Researcher: The target is a pentapeptide repeat-containing protein from Paenibacillaceae, possibly a single domain of it: MRIHTELTLAEFKELLRSGENHFSNIEVIESGELHDYNLDEVVFEECILTLDFSSSTFRKAKVIDSNIKTCIFANANLSNAEFINNSIEHCIFSHADITGITFVQNSRYSSECTLQDLMELVKE

The starting binder is a nanobody: QVQLVESGGGLVQAGGSLRLSCAASGFIRSNLDIYWYRQAPGKEREWVAAINLLIDRPEYADSVKGRFTISRDNAKNTVYLQMNSLKPEDTAVYYCYVDGREEYWGQGTQVTVSA

Structure prediction before any mutation:
């Protein structure tokens, strides 16, 4: 049962290594780096994350109803991912691959961040 | 136990400069993220600037871009806001804010820009 659960970064990494890819109502309570990780098809639902995912892959991943403020997706492969109804203040998307992304109802500083806004963030 | 202390506000003529500081104490988390907000009389609080704690990358509201510069001293848990080319429209109480699982607001520091 995935009711709100606090995880250290080490615990989160161990769950990923063991093959877990569906996270509901978790908080990773530390910031840290997950560079070059394969997170394809991961599901984050109602999660709180402050992580550097630079150069990681999120092909077909789902990030839904989550607080991902400050997360870094620089050079990440986000192709065909779904980012729906998230808080994304400070997120960095520089040079991410957003081909086929579903990007709806995300908020940035109390305003909607549209797909068009994301297309500009990728160029930064 | 977290305390956020803003300082550096005051009265300045249009075109002038001020430097605000926000020091955080009593809070020990590596993911402490500090934002600047402001509230003008009769208006809602609005975001001004932030700096990404992971890579020290600043972001600014459009209304202050090019005039304000945010910086961070992680060793002191302090964030600075250098405000140049101030306009009367920048008159507000400036708050620092920590976002995360717990929300903390400072007491605010008044900035008044006279014409």
């Amino acid at each position: 049962m995935r009711i709100h659960t606090e995880l250290t970064l080490a615990e989160f990494k161990e769950l990923l290594r063991s093959g877990e890819n569906h996270f509901s109502n978790i908080e990773v309570i530390e910031s840290g780096e997950l560079h070059d990780y394969n997170l394809d098809e991961v599901v984050f639902e109602e999660c709180i994350l402050t992580l550097d995912f630079s150069s990681s892959t999120f092909r077909k991943a789902k990030v839904i109803d989550s607080n991902i403020k400050t997360c870094i997706f620089a050079n990440a492969n986000l192709s065909n991912a779904e980012f729906i109804n998230n808080s994304i203040e400070h997120c960095i998307f520089s040079h991410a691959d957003i081909t086929g992304i579903t990007f709806v109802q995300n908020s940035r500083y109390s305003s909607e961040c549209t797909l068009q806004d994301l297309m500009e963030l990728v160029k930064e | 136990q977290v305390q956020l202390v803003e300082s550096g506000g005051g009265l300045v003529q249009a075109g002038g400069s001020l430097r605000l500081s926000c020091a955080a104490s009593g809070f020990i988390r590596s993911n402490l993220d500090i934002y600047w907000y402001r509230q003008a009389p009769g208006k809602e609080r609005e975001w001004v600037a932030a700096i990404n704690l992971l890579i020290d990358r600043p972001e600014y509201a459009d209304s202050v871009k090019g005039r304000f510069t945010i910086s961070r001293d992680n060793a002191k848990n302090t964030v600075y806001l250098q405000m140049n080319s101030l306009k009367p429209e920048d008159t507000a109480v400036y708050y620092c804010y920590v976002d995360g699982r717990e929300e903390y607001w400072g007491q605010g520091t008044q900035v008044t820009v006279s014409a």

How does it sit on the target?

Modeller: It has no reliably predicted placement. Every structure and outcome here comes from computation, with no measured affinity behind it.

Researcher: The first trial is Arg29Ile, in the binder's CDR1. Does it make a better binder?

Modeller: Arg29 has no contacts to go on, and the prediction is no, a worse one. The variant also lacks a settled pose, so contacts cannot explain the loss. The starting design remains the incumbent, the best so far.

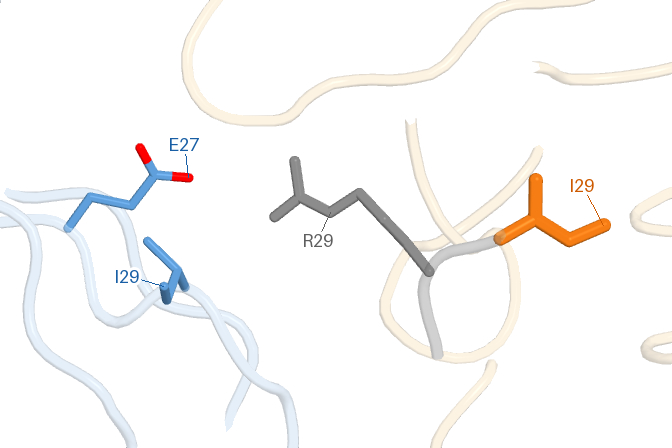
Arg29Ile near target Glu27 and Ile29, with the old side chain gray, the new one orange and target residues blue. In every panel, a dashed line is a polar contact in that particular model; the text follows the consensus of the predictions, so the two can differ.

Researcher: Next come Asp33Leu in CDR1 and Glu102Asp in CDR3, neither with defined contacts beforehand. Is this variant a weaker or stronger partner?

Modeller: Stronger, the prediction suggests, and both substitutions carry forward. A pose emerges with Leu33 against target Thr70, Glu89 and His90, while Asp102 makes no lasting contact. Removing a negative charge beside Glu89 plausibly helps, but the two effects cannot be separated.

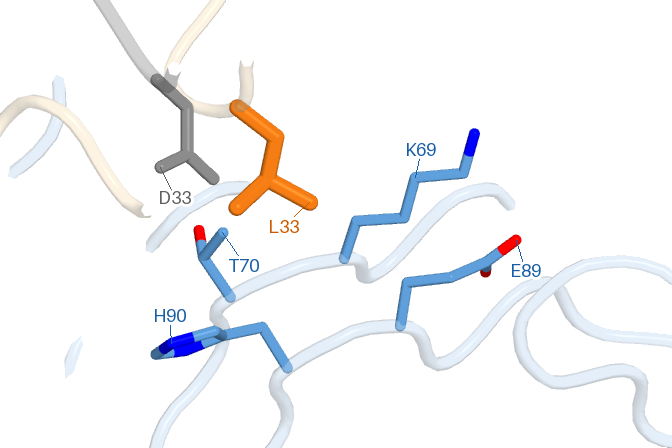
Asp33Leu with target Lys69, Thr70, Glu89 and His90.

Researcher: Binder Tyr35, in CDR1, rests against target Tyr109. Explain whether Tyr35Glu gains or loses affinity.

Modeller: It gains a great deal of predicted affinity and becomes the incumbent. Glu35 still meets Tyr109 and forms a salt bridge with target Lys69, which probably outweighs repulsion from target Glu89 nearby. Elsewhere, binder Arg57 gains a hydrogen bond to the backbone of target His90, and binder Glu59 leaves Tyr109.

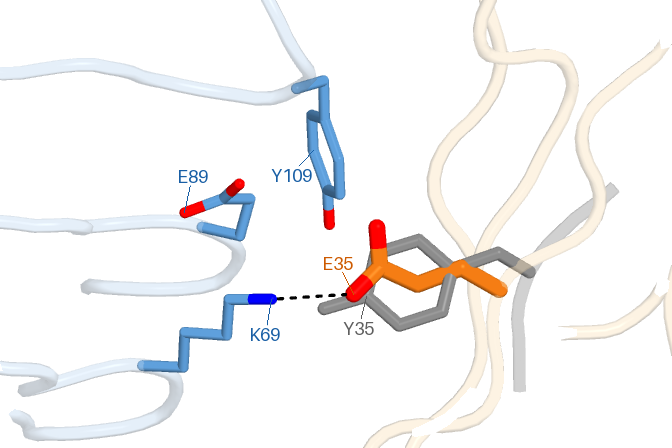
Tyr35Glu with target Lys69, Glu89 and Tyr109.

Researcher: Binder Arg29 now pairs with target Glu6 and Glu27 and leans on Ile29. In CDR2, Arg57 hydrogen-bonds to target His90 and lies against it and Ile92. Do Arg29Gly and Arg57Tyr together improve the binder?

Modeller: No, it is predicted to be far worse. Gly29 holds no contact, while Tyr57 keeps only a main-chain hydrogen bond and packing with His90. Binder Glu59 returns to target Tyr109. The losses at either substituted position could be responsible.

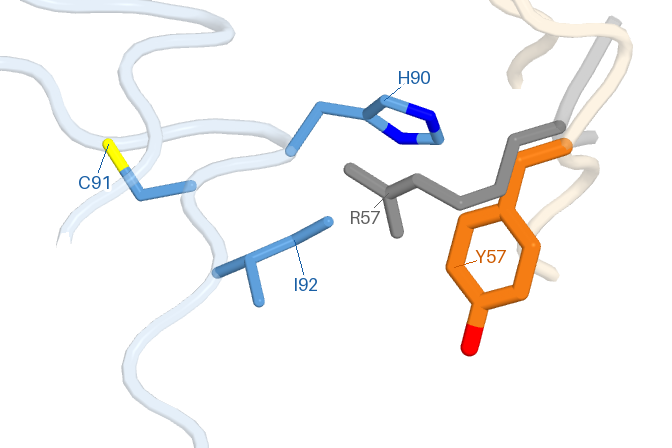
Arg57Tyr with target His90, Cys91 and Ile92.

Researcher: Arg57Gly alone removes that side chain from target His90 and Ile92. Weaker or stronger?

Modeller: Weaker, as modelled. Only the hydrogen bond from the binder's main chain to His90 survives, suggesting that arginine's packing and extra hydrogen bonds contribute.

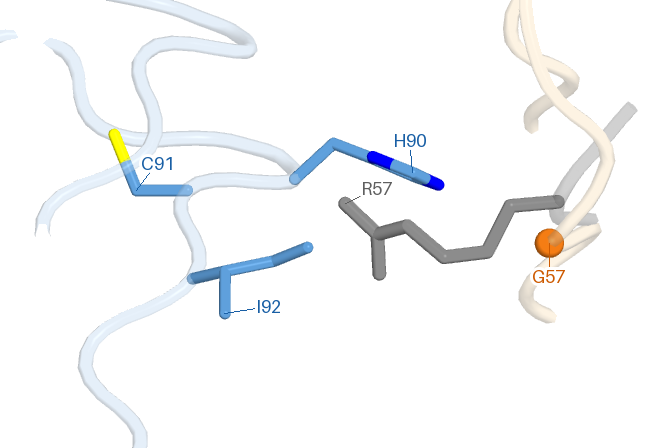
Arg57Gly with target His90, Cys91 and Ile92.

Researcher: In CDR3, Gly100 only grazes target Met1, Ile48 and Asn67. Does Gly100Arg gain or lose affinity against the incumbent?

Modeller: It gains computed affinity and is kept. Arg100 forms a salt bridge with target Glu27, lies against Ile48 and hydrogen-bonds through its backbone to Asn67. Binder Arg101 also settles onto Ile48. A long, positive side chain seems to suit this spot, where an acid adjoins a hydrophobic surface.

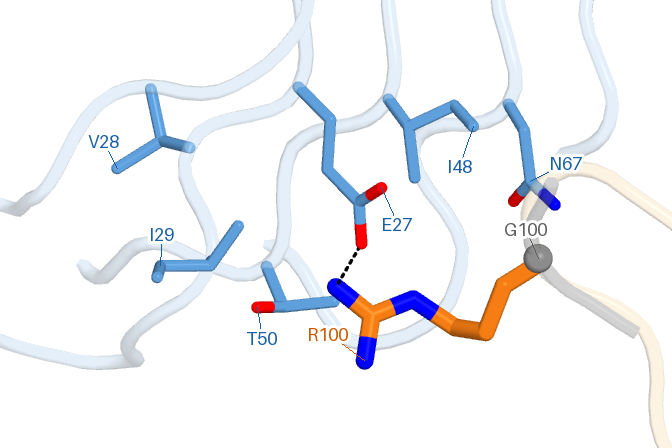
Gly100Arg with target Glu27, Ile48, Asn67 and their neighbours.

Researcher: Glu35Tyr restores tyrosine where the binder's glutamate meets target Lys69 and Tyr109. Does that make a better binder?

Modeller: No, a worse one by prediction. Tyr35 still touches Tyr109, but offers Lys69 a hydrogen bond in place of a salt bridge. Contacts shift both ways elsewhere, including loss of the pairing between binder Arg29 and target Glu27. Both directions of this swap suggest that Lys69 favors a charged partner.

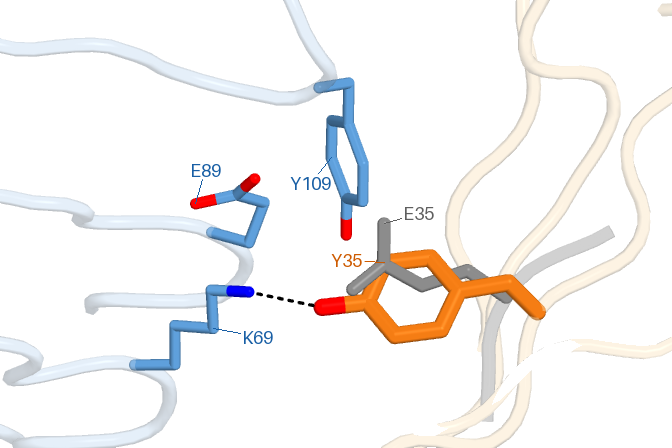
Glu35Tyr with target Lys69, Glu89 and Tyr109.

Researcher: Binder Leu33 nestles among target Thr70, Glu89 and His90. Is the Leu33Trp variant a weaker or stronger partner?

Modeller: Much weaker, it appears from the prediction, and the binder no longer has a dependable pose. The bulky indole ring may not fit the space that leucine fills.

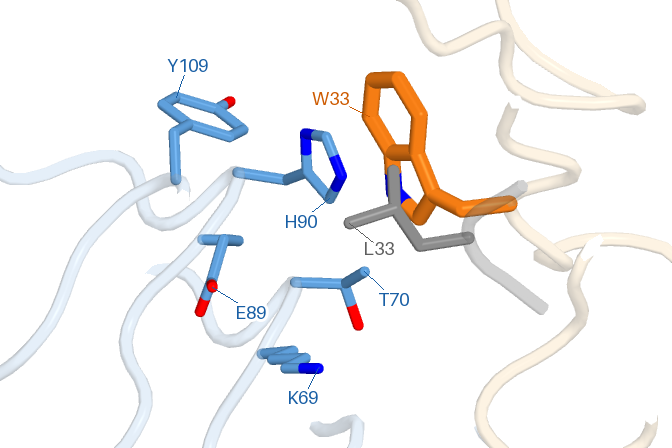
Leu33Trp with target Lys69, Thr70, Glu89, His90 and Tyr109.

Researcher: Leu33Asn puts a polar residue of similar size against those same three target residues. Is affinity gained or lost?

Modeller: Predicted affinity falls sharply, and the placement again becomes uncertain. Bulk cannot readily explain this one. Taken with aspartate and tryptophan, it suggests that the site prefers a side chain both nonpolar and moderate in size. Leu33 stays.

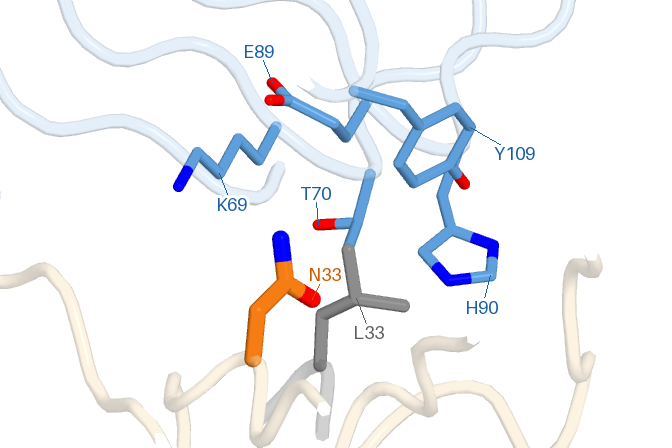
Leu33Asn with target Lys69, Thr70, Glu89, His90 and Tyr109.

Researcher: Now Arg57Tyr comes alone, replacing the arginine that meets target His90 and Ile92. Does it improve the binder?

Modeller: No, the modelled binder is worse. Tyr57 retains the main-chain bond and packing with His90, but loses the other hydrogen bonds and Ile92, while binder Glu59 gains contact with target Tyr109. A rigid ring apparently cannot reproduce arginine's reach and hydrogen bonding. The larger drop alongside Arg29Gly hints that position 29 matters too, though the incumbents differ.

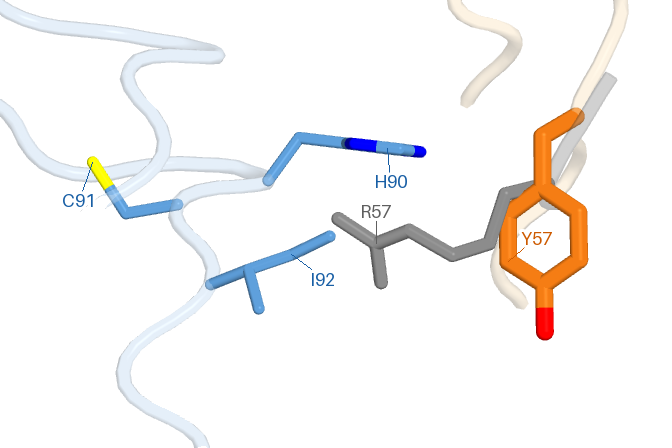
Arg57Tyr with target His90, Cys91 and Ile92.

Researcher: In this incumbent, Arg29 pairs with target Glu27 and touches target Ile29. Is Arg29Lys weaker or stronger?

Modeller: Apparently neither, in the prediction, so arginine stays. Lys29 has no steady partner, and binder Asn31 loses its hydrogen bond to target Thr50, so the contacts do not explain the tie. Perhaps a positive charge near the acidic patch is enough, which would fit the poorer results with isoleucine and glycine.

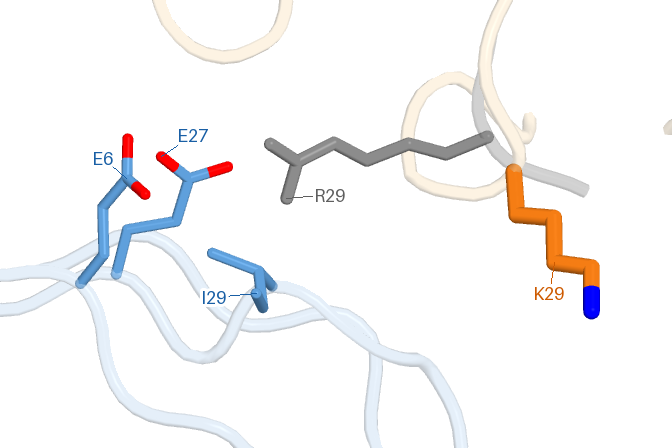
Arg29Lys with target Glu6, Glu27 and Ile29.

Researcher: Arg101, in CDR3, has a salt bridge with target Glu27 and rests on Ile48. Explain whether Arg101Lys gains or loses affinity.

Modeller: Neither; predicted affinity is about conserved, and the incumbent stands. Lys101 keeps both contacts, adds a salt bridge with target Glu6 and makes a backbone hydrogen bond to target Arg2. Either long, positive side chain seems able to serve here.

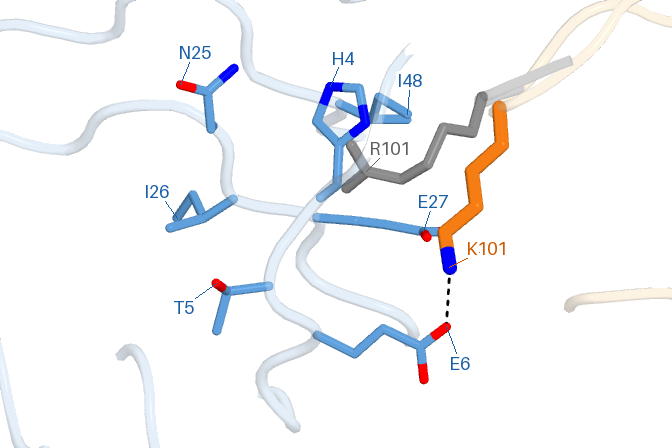
Arg101Lys with target Glu6, Glu27, Ile48 and their neighbours.

Researcher: Binder Arg100 engages target Glu27, Ile48 and Asn67. Does Arg100Ser make a better binder?

Modeller: No, it is expected to be worse. Ser100 loses the salt bridge and merely brushes Ile48 and Asn67. Binder Asn31 also loses its bond to target Thr50, though some packing is gained elsewhere. Like glycine, serine probably lacks the length and charge this position rewards.

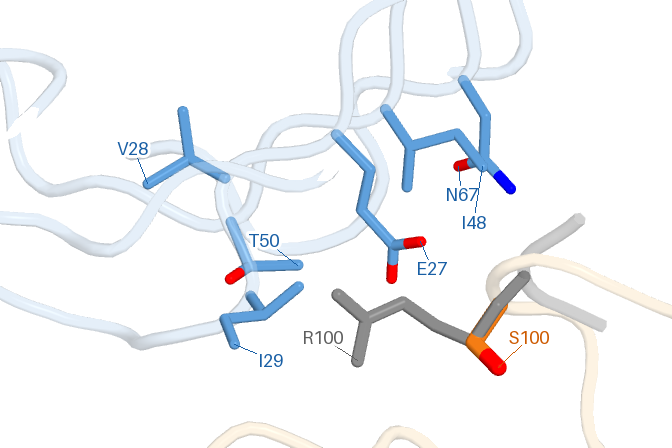
Arg100Ser with target Glu27, Ile48, Asn67 and their neighbours.

Researcher: Asp56, in CDR2, has no consistent contact with the target. Is the Asp56Gly variant a weaker or stronger partner?

Modeller: Stronger, as computed, and it becomes the incumbent. Gly56 has no stable contact either, but its neighbours adjust. Binder Glu59 trades packing against target His90 for a hydrogen bond to it and settles against target Tyr109, while binder Arg57 gives up one bond to His90. The benefit is presumably indirect, through a more flexible loop or the removal of a negative charge.

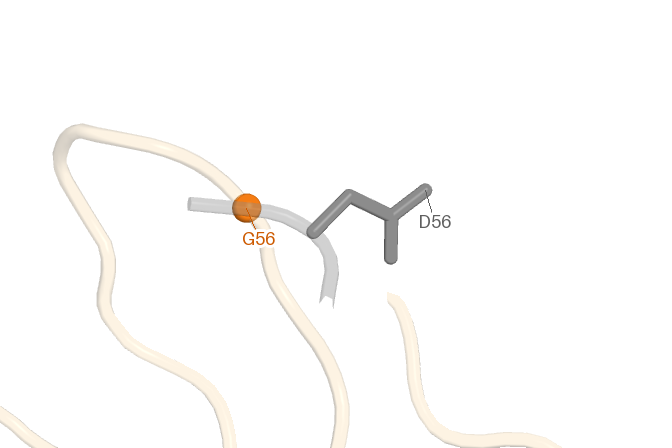
Asp56Gly, with no target residue close enough to be drawn.

Researcher: Binder Glu59, also in CDR2, now hydrogen-bonds to target His90 and Tyr109, lies against the latter and pairs with target Arg108. Does Glu59Ile gain or lose affinity?

Modeller: It loses a great deal of predicted affinity, and no trustworthy pose remains. Isoleucine's side chain can supply neither the hydrogen bonds nor the salt bridge, which is the likely cause.

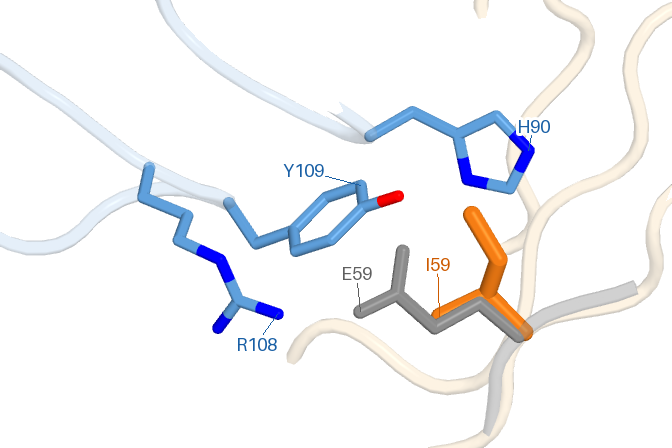
Glu59Ile laid onto the earlier design's pose, with target His90, Arg108 and Tyr109.

Researcher: Tyr97, in CDR3, makes only glancing contact with target Lys69. Does Tyr97Ser improve the binder?

Modeller: No, the prediction is far worse. Ser97 has no lasting target contact, binder Arg101 stops packing against target Glu6, and binder Arg100 gains a hydrogen bond to the backbone of target Val28. These small shifts hardly explain so large a drop. The ring may support the binder's own loop structure.

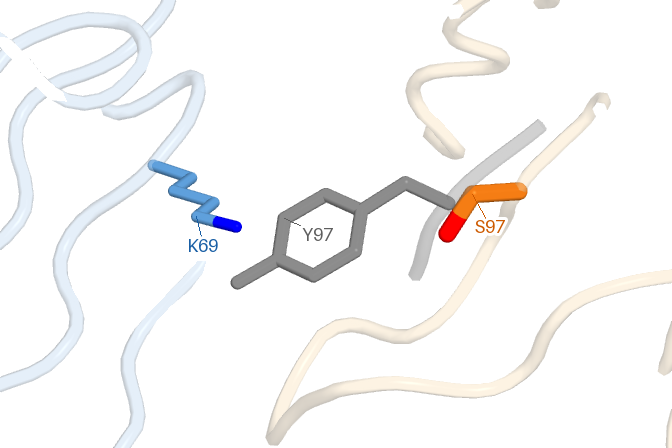
Tyr97Ser with target Lys69.

Researcher: Which design is best overall?

Modeller: The one carrying Asp33Leu, Tyr35Glu, Asp56Gly, Gly100Arg and Glu102Asp. It is predicted to be far better than the start, with a confidently modelled interface. Its sequence is: QVQLVESGGGLVQAGGSLRLSCAASGFIRSNLLIEWYRQAPGKEREWVAAINLLIGRPEYADSVKGRFTISRDNAKNTVYLQMNSLKPEDTAVYYCYVDRRDEYWGQGTQVTVSA

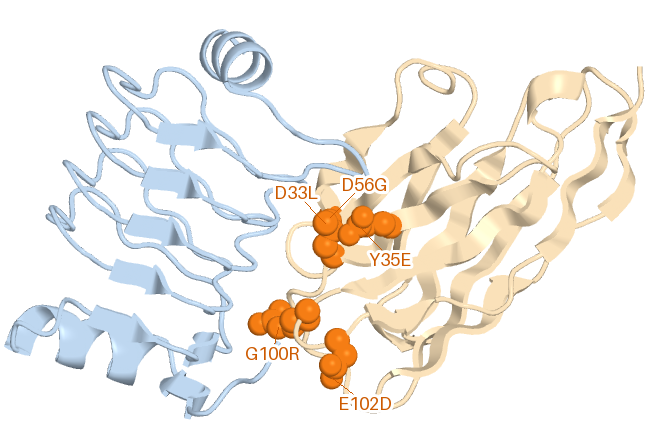
The final complex, with the target pale blue, the binder pale orange and side chains that differ from the start as orange spheres.

Researcher: What does this target want from a binder?

Modeller: In CDR1, the predictions favor a medium-sized hydrophobic residue, Leu33, against target Thr70, Glu89 and His90, and an acid, Glu35, facing target Lys69. In CDR2, they favor Arg57 along target His90 and Ile92, and Glu59 linking target His90, Arg108 and Tyr109, with glycine preferred over aspartate at 56. Binder Trp47 and Ala50 also lie against Tyr109, though their contribution is untested.

Around target Glu6, Glu27 and Ile48, they favor long, positive side chains at binder positions 29, 100 and 101, with lysine doing about as well as arginine at either 29 or 101.

They disfavor bulky or polar residues at 33, tyrosine at 35, glycine or tyrosine at 57, isoleucine at 29 or 59, and small residues at 100. They also favor keeping Tyr97 over serine, so a residue that scarcely meets the target is not necessarily free to change.